# Designing a minibinder for dihydroneopterin aldolase

The target is dihydroneopterin aldolase from Paraburkholderia.

Target sequence: MNVIDRNVIERPHLASSEMDLIFIEGFEGETVIGIDADELHDRQPVRIDLWAGVPHSHACDTDRIGDTIDYSKVHAALESLLAAHKMQLLEALAESVAQMLLVDFGAHWVRVSLAKPNKFSNVKAVGVTIERTVRWP

Starting binder: SPEERAREIEERAQERFEAHPELQIVEARVRPIEDDGVEKFRVYAIGPAGGGVSILFESEDEEDAEIFKRALDQAIEEAQ

Predicted starting complex, target first:
Amino acid sequence: MNVIDRNVIERPHLASSEMDLIFIEGFEGETVIGIDADELHDRQPVRIDLWAGVPHSHACDTDRIGDTIDYSKVHAALESLLAAHKMQLLEALAESVAQMLLVDFGAHWVRVSLAKPNKFSNVKAVGVTIERTVRWP
Amino acid sequence: SPEERAREIEERAQERFEAHPELQIVEARVRPIEDDGVEKFRVYAIGPAGGGVSILFESEDEEDAEIFKRALDQAIEEAQ
């Protein structure tokens, strides 16, 4: 823990300490995304980083993957989503990834980052990061 | 009776739909899950893009969840 963390305004950090998390970091794919003229029809590189969690089960004291989140299946679903989606905005694609994790994989909390690497020659990446939780009203 | 239970679930689905206009529900899905070795069935209510995801019903009985989902679908369609 470094000095930066000590200087942040303290808030309760509740979700990750009581959840089983999976993550995929550095997923590299290609898809048609964006509204600029040179983005409308050609596949471009995208990077996806995601975290997804479910509450830690009281019966899960054994070596189990858990009944709802398998990162191998998440990886396959990401491949399918990139191939089939119809979104133009990166933000909308990120929402679709989050919805997939919450609905299709039963995540209670997700963080999704989508980036276009080297969109500008002097910038490593531009993108969006979102966090979402499933609601129980 | 099975008929009474189905009616109660349908009424509950309509009530939950009407109680949560803020969710802007446009789609419903049933998903099996496993919780501590017990299979359960959740009904997810899905808003438009950016509108969020909610669980409105959960049961160990798949048919109960399907009844809820169908009633929710009907409520969504009637609200259009």

Every structure and binding outcome here comes from computation, not from experiment.

## Arg29→Thr and Ser54→Asp

The starting binder is our template, the design each variant is built from and compared with. Its Arg29, on strand 1, touches the target's Val103 and forms a salt bridge with Asp104. Ser54, on strand 3, lies against the target's Arg135 and Pro137. Is the Arg29→Thr, Ser54→Asp variant a stronger binder?

No, it is predicted to be weaker, and the template stays. Asp54 gains a salt bridge with the target's Arg135, but Thr29 loses the one with Asp104 and only grazes Val103. A new ion pair does not guarantee a net gain.

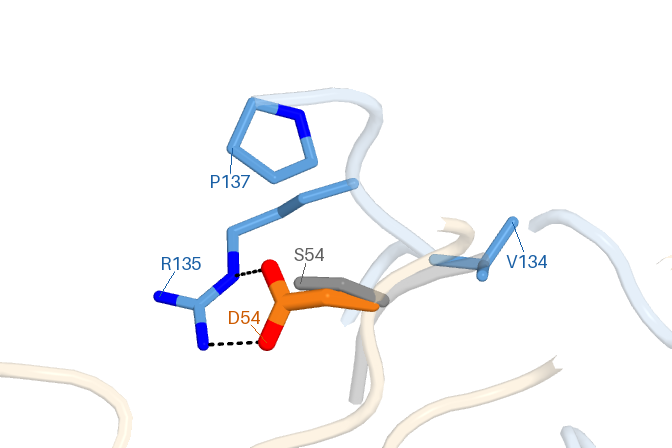
Ser54→Asp near the target's Val134, Arg135 and Pro137, with the old side chain gray, the new one orange and target residues blue. In every panel, a dashed line is a polar contact in that particular model; the discussion ignores those that don't recur across predictions.

## Arg42→Leu and Ser54→Trp

Arg42, on strand 2, rests on the target's Trp136, and Ser54 sits by Arg135 and Pro137. With leucine and tryptophan in their places, would the complex be more or less stable?

Much less stable, by prediction. Trp54 keeps serine's partners, but Leu42 leaves Trp136 and only brushes the target's His108. The binder shifts, making some new contacts while losing the hydrogen bonds from its Arg16 and Gly51. Tryptophan may be too bulky here.

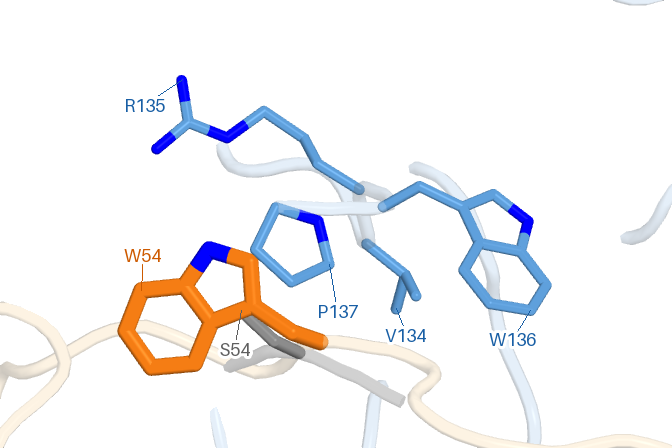
Ser54→Trp beside the target's Val134, Arg135, Trp136 and Pro137.

## Arg16→Lys and Arg31→Leu

Both arginines hydrogen-bond to target backbone: Arg16, on helix 1, at Pro137, and Arg31, on strand 1, at Val103 and Asp104. Do Arg16→Lys and Arg31→Leu gain affinity?

No, predicted affinity falls sharply, and the binder cannot be placed reliably. Leucine's side chain cannot hydrogen-bond, and lysine lacks arginine's broad array of donors, so either could be responsible.

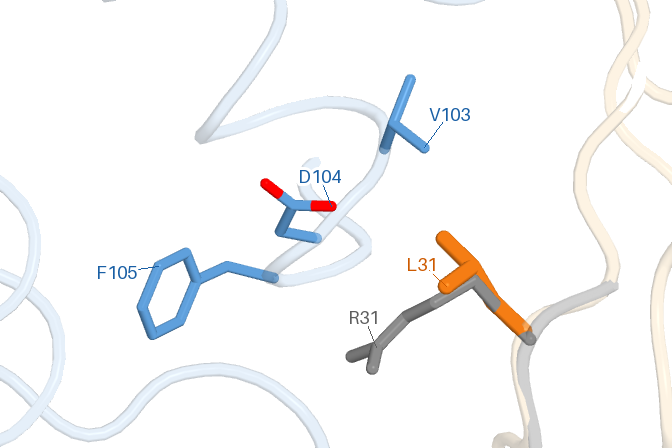
Arg31→Leu, overlaid on the template's pose, near the target's Val103, Asp104 and Phe105.

## Tyr44→Val and Ile46→Leu

On strand 2, Tyr44 and Ile46 both cover the target's Val103, and Ile46 also meets Gln99. Can you tell whether Tyr44→Val with Ile46→Leu damages the interface?

Yes, predicted binding suffers. Leu46 keeps both partners, but Val44 hardly reaches Val103, and the binder moves. Valine is probably too short to cover this nonpolar patch.

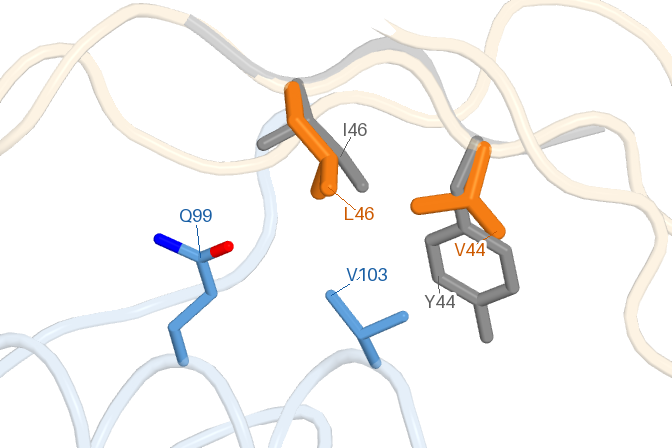
Ile46→Leu and Tyr44→Val by the target's Gln99 and Val103, with the old binder overlaid on the new pose.

## Glu34→Asp and Tyr44→Phe

Glu34, on strand 1, sits near a like charge, the target's Asp67, while Tyr44 leans on Val103. Does Glu34→Asp with Tyr44→Phe make a stronger binder?

No, it is predicted to bind about as well, so neither substitution is kept. Asp34 makes no lasting contact, and Phe44 still covers the target's Val103. The ring seems to matter more than the hydroxyl.

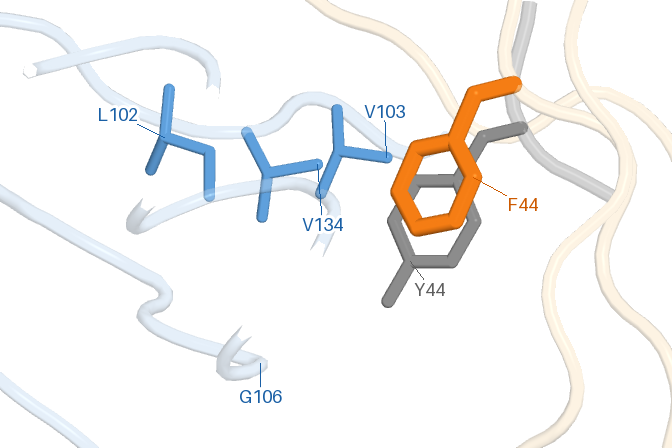
Tyr44→Phe among the target's Leu102, Val103, Gly106 and Val134.

## Arg16→Val and Leu56→Tyr

Arg16 hydrogen-bonds to the target's Pro137, and Leu56, on strand 3, presses against that same proline. If valine and tyrosine replaced them, would the complex be more or less stable?

The prediction is far less stable, with no dependable binding arrangement. Valine cannot supply the hydrogen bond, and tyrosine may crowd the proline.

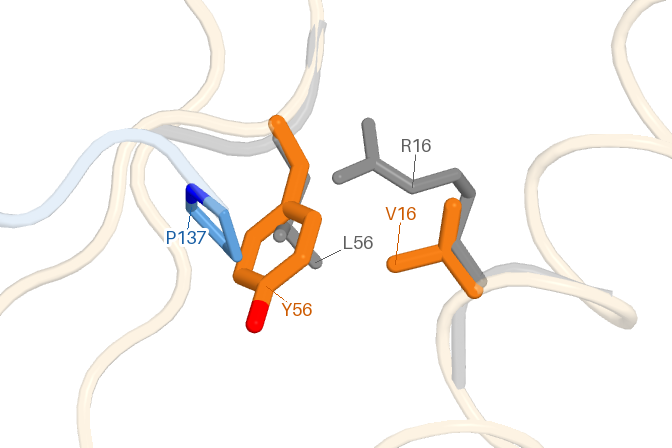
Leu56→Tyr and Arg16→Val, overlaid on the template's pose, around the target's Pro137.

## Ile33→Val and Gly50→Asp

Ile33, on strand 1, has no regular target partner, and the loop residue Gly50 just skims the target's Glu95. Are Ile33→Val and Gly50→Asp a gain-of-affinity pair?

No, computed affinity is essentially unchanged, and the template stands. Neither new residue engages the target, which probably explains the tolerance.

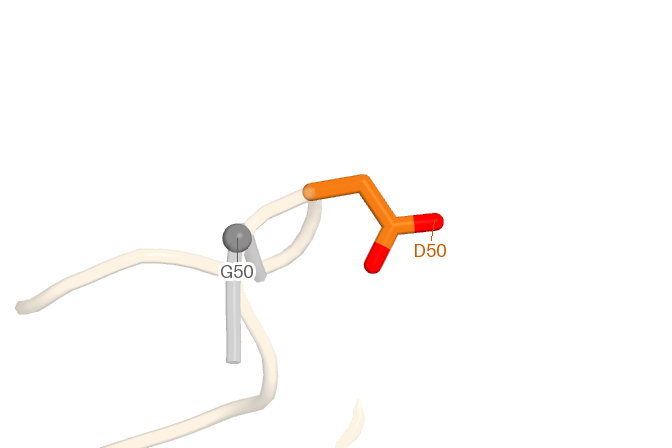
Gly50→Asp, with the old binder overlaid on the new pose and no target residue close enough to draw.

## Glu34→Arg and Ile55→Val

Glu34 faces the target's negatively charged Asp67. Ile55, on strand 3, touches the target's Val134 and Trp136 and pairs backbone to backbone with Arg135. Do Glu34→Arg and Ile55→Val harm the interface?

No, they are predicted to benefit binding, and this variant becomes the template. Arg34 forms a salt bridge with the target's Asp67 and touches Gly66, though it also approaches the positive Arg64. Val55 gives up Val134 but keeps the rest. Relief of the repulsion with Asp67 is a plausible cause, although valine may contribute.

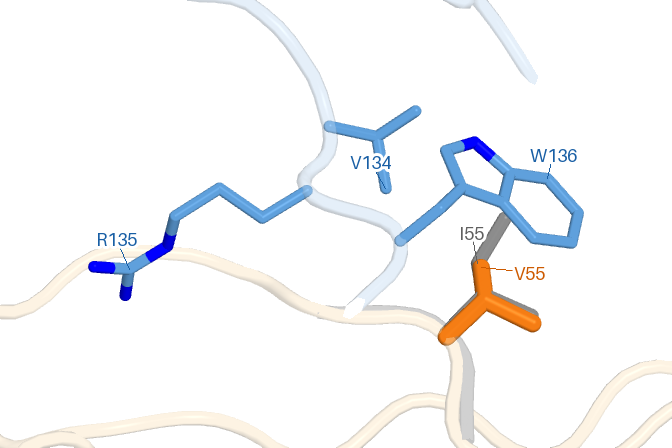
Ile55→Val by the target's Val134, Arg135 and Trp136, with the old binder overlaid on the new pose.

## Tyr44→Phe and Ser54→Met

Tyr44 now touches the target's Val103 and Val134, and Ser54 remains against Arg135 and Pro137. Is the Tyr44→Phe, Ser54→Met variant a stronger binder?

No, it is predicted to bind more weakly. Phe44 keeps its partners and Met54 adds the target's Trp136, but the binder's Arg16 and Leu56 let go of Pro137, and its Val53 leaves Leu102. Methionine may be displacing its neighbors.

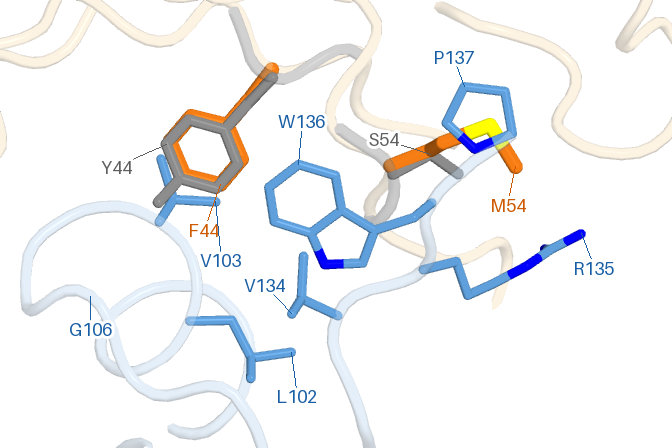
Ser54→Met and Tyr44→Phe with the target's Leu102, Val103, Gly106 and Val134 through Pro137.

## Arg34→Gln and Lys40→Leu

Arg34 pairs with the target's Asp67, close to Gly66 and Arg64, while Lys40, on strand 2, has no consistent partner. Would Arg34→Gln and Lys40→Leu leave the complex more or less stable?

About equally stable in the prediction, so the template is unchanged. Gln34 rests on the target's Asp67 and Leu40 grazes Arg11, while the binder's Arg42 gains a hydrogen bond to His108 and its Glu58 meets Trp136. Avoiding an acid at position 34 may matter more than making a salt bridge.

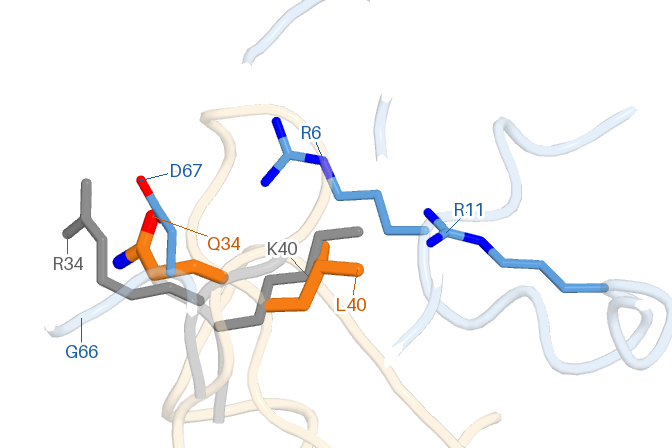
Arg34→Gln and Lys40→Leu near the target's Arg6, Arg11, Gly66 and Asp67.

## Arg29→Val and Tyr44→Phe

Arg29 touches the target's Val103 and pairs with Asp104, and Tyr44 touches Val103 and Val134. Do Arg29→Val and Tyr44→Phe raise affinity?

Yes, predicted affinity improves, and both enter the template. Phe44 now covers the target's Leu102 and Val103, Val29 lightly touches Val103, and the binder's Asp36 regains a hydrogen bond to His58. Less polar surroundings may suit this patch, though neither substitution can be credited alone. The Arg29 salt bridge appears dispensable.

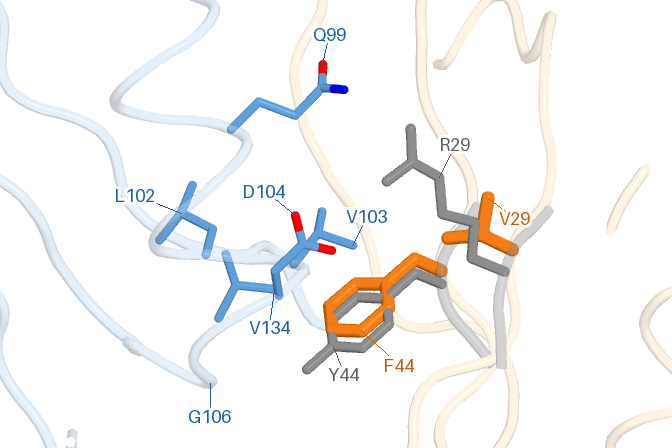
Tyr44→Phe and Arg29→Val by the target's Gln99, Leu102, Val103, Asp104, Gly106 and Val134.

## Leu23→Phe and Ser54→Met

The loop residue Leu23 brushes the target's Arg135 and Pro137, which Ser54 contacts more fully. Would you expect Leu23→Phe with Ser54→Met to damage the interface?

Yes, modelled binding suffers. Phe23 settles on the target's Arg135, and Met54 trades Pro137 for Trp136. The binder's Arg16 and Leu56 again lose Pro137, which casts suspicion on the methionine.

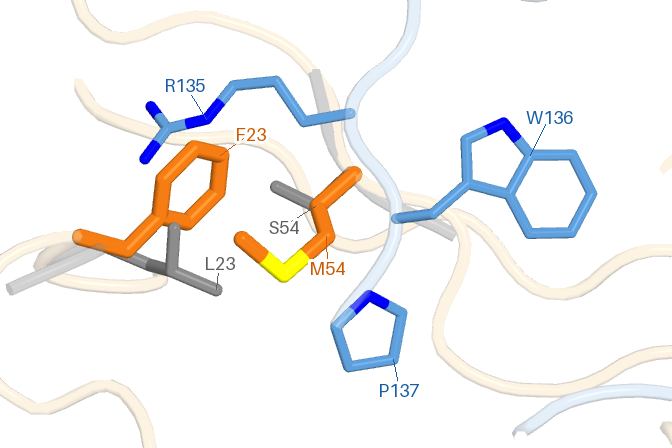
Ser54→Met and Leu23→Phe around the target's Arg135, Trp136 and Pro137.

## Gly51→Ala and Ser54→Met

Gly51, in a loop, hydrogen-bonds through its backbone to the target's Arg135, which Ser54 touches along with Pro137. Is the Gly51→Ala, Ser54→Met variant a stronger binder?

No, the prediction is weaker binding. Ala51 keeps the hydrogen bond, Met54 adds the target's Trp136, and the binder's Glu22 pairs with Arg135. Yet its Asp36 loses the bond to His58, and Arg16 and Leu56 release Pro137, a loss that seems to follow Met54.

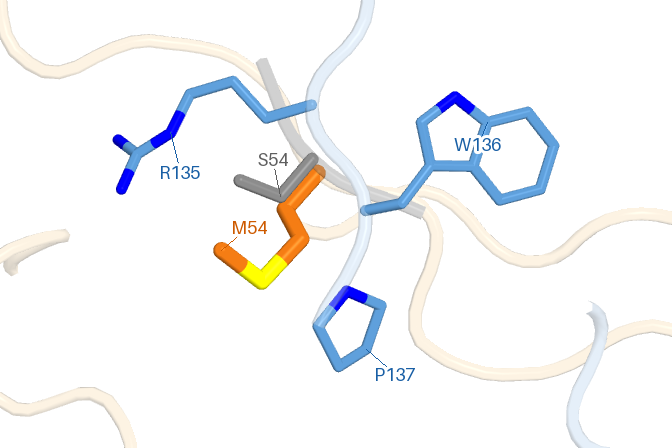
Ser54→Met against the target's Arg135, Trp136 and Pro137.

## Phe44→Lys and Glu58→Arg

Phe44 covers the target's Leu102 and Val103, and Glu58, on strand 3, grazes Val8 and Trp136. With Phe44→Lys and Glu58→Arg, would the complex be more or less stable?

It is predicted to be far less stable, and no trustworthy pose emerges. Burying lysine's charge against nonpolar side chains is the likelier problem, though the charge reversal at position 58 could add to it.

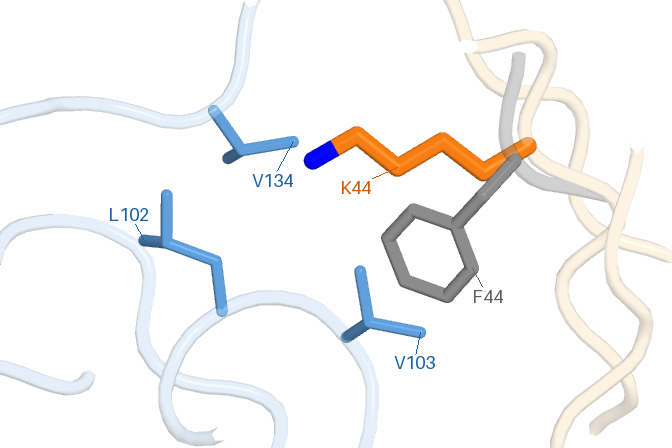
Phe44→Lys, overlaid on the template's pose, near the target's Leu102, Val103 and Val134.

## Arg16→Val and Ser54→Met

Arg16 hydrogen-bonds to the target's Pro137, and Ser54 lies against Pro137 and Arg135. Do Arg16→Val and Ser54→Met gain affinity?

No, expected affinity drops steeply. Val16 is out of contact, and although Met54 adds the target's Trp136, the binder's Leu56 leaves Pro137 and its Val53 leaves Leu102. Both substitutions probably loosen the hold on the proline.

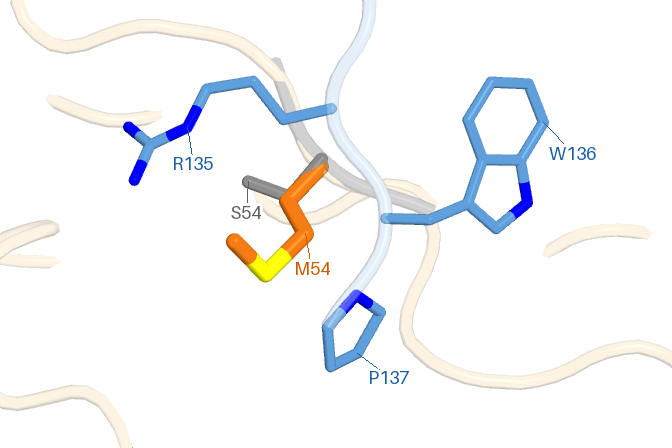
Ser54→Met next to the target's Arg135, Trp136 and Pro137.

## Gln14→Arg and Leu23→Phe

Gln14, on helix 1, has no regular target contact, and Leu23 skims the target's Arg135 and Pro137. Can you say whether Gln14→Arg and Leu23→Phe hurt the interface?

No, predicted binding holds about level, and the template stays. Arg14 finds no partner. Phe23 lies against both target residues, but the binder's Ser54 loses them, so one contact may simply replace another.

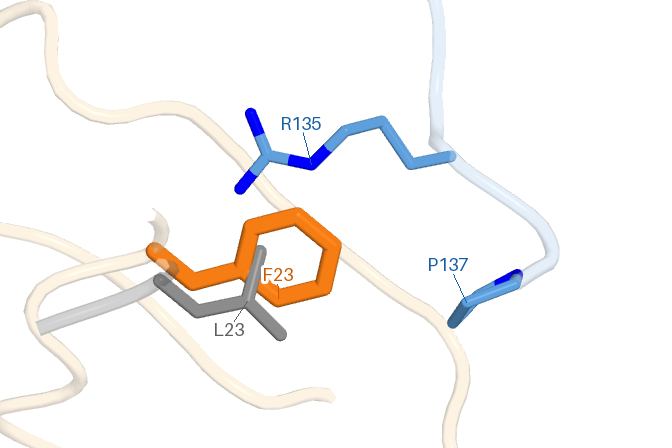
Leu23→Phe beside the target's Arg135 and Pro137.

## Glu11→Ala and Arg16→Val

On helix 1, Glu11 has no lasting target contact, while Arg16 bonds to the backbone of the target's Pro137. Is the Glu11→Ala, Arg16→Val variant a stronger binder?

No, it is computed to be weaker. Neither new residue engages the target, so the missing Arg16 hydrogen bond is the simplest explanation.

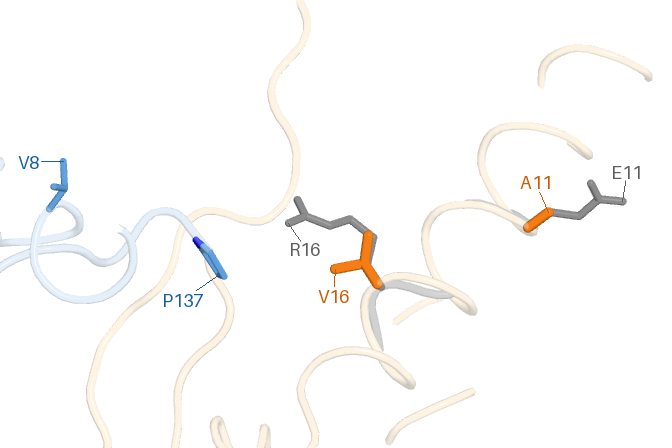
Arg16→Val and Glu11→Ala near the target's Val8 and Pro137.

## Arg34→Asp and Ile46→Tyr

Arg34 forms a salt bridge with the target's Asp67, and Ile46 rests on Gln99. Would Arg34→Asp and Ile46→Tyr make the complex more or less stable?

Much less stable, as modelled. Asp34 loses the target's Asp67, and the binder's Asp36 loses its bond to His58. Tyr46 touches both Gln99 and Val103, but its bulk may fit poorly. An acid at position 34 probably compounds the loss.

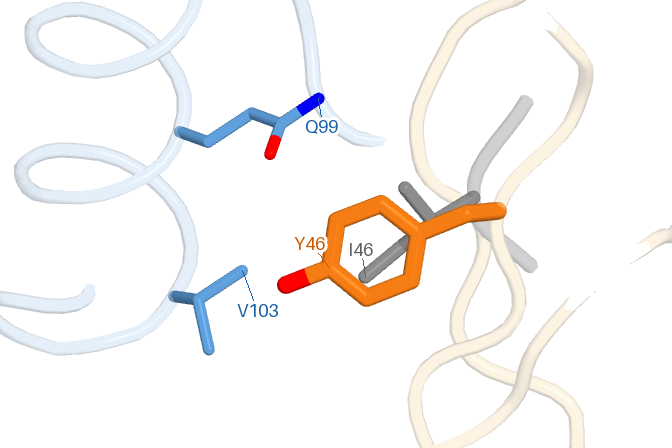
Ile46→Tyr against the target's Gln99 and Val103.

## Lys40→Gln and Glu58→Asp

Lys40 has no steady partner, and Glu58 only brushes the target's Val8 and Trp136. Are Lys40→Gln and Glu58→Asp gain-of-affinity substitutions?

No, predicted affinity is about the same, and neither is kept. Gln40 stays out of contact and Asp58 still grazes the target's Trp136, as suits mild changes at the interface's edge.

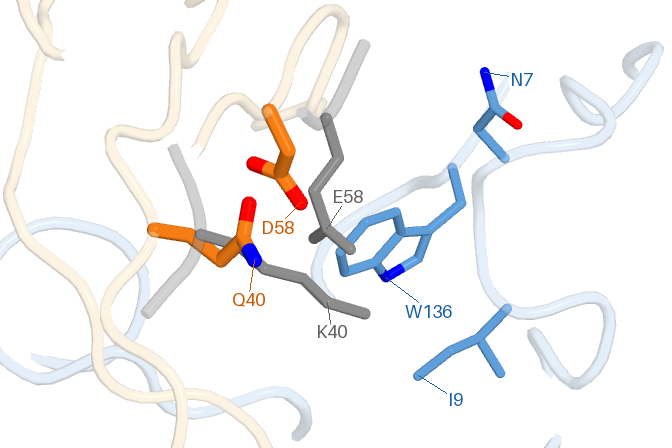
Glu58→Asp and Lys40→Gln near the target's Asn7, Ile9 and Trp136.

## What this target wants from a binder

The best design carries Arg29→Val, Glu34→Arg, Tyr44→Phe and Ile55→Val. It is predicted to bind better than the starting binder, with a confidently modelled interface.

Final binder: SPEERAREIEERAQERFEAHPELQIVEAVVRPIRDDGVEKFRVFAIGPAGGGVSVLFESEDEEDAEIFKRALDQAIEEAQ

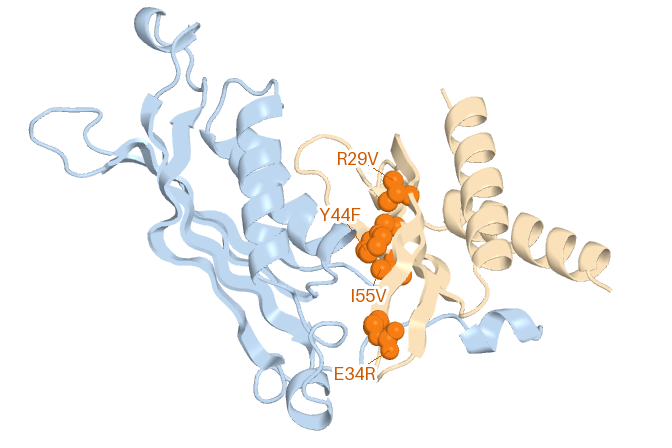
The final complex, with the target pale blue, the binder pale orange and side chains that differ from the start as orange spheres.

The predictions favor a firm hold on the end of the target chain, Arg135 to Pro137. The binder's Gly51, Val53 and Val55 hydrogen-bond to Arg135 through their backbones, Arg42 and Val55 flank Trp136, and Arg16, His20, Ser54 and Leu56 surround Pro137. Arginine is favored at position 16 and small serine at 54, since every variant replacing either fares worse, albeit always alongside a second substitution.

Over the target's helix at Gln99 to Val103, the predictions favor nonpolar cover: an aromatic ring at binder position 44, aliphatic side chains at 46 and 53, and valine at 29 when paired with Phe44. Around this patch, the binder's Arg31 pairs with the target's Asp104, Asp36 bonds to His58, and position 34 does best with arginine or neutral glutamine facing Asp67.

The predictions argue against an acid at binder position 34, a short or charged side chain at 44, tyrosine at 46, and bulk at 54, where added contacts come with the loss of Arg16's hydrogen bond to the target's Pro137.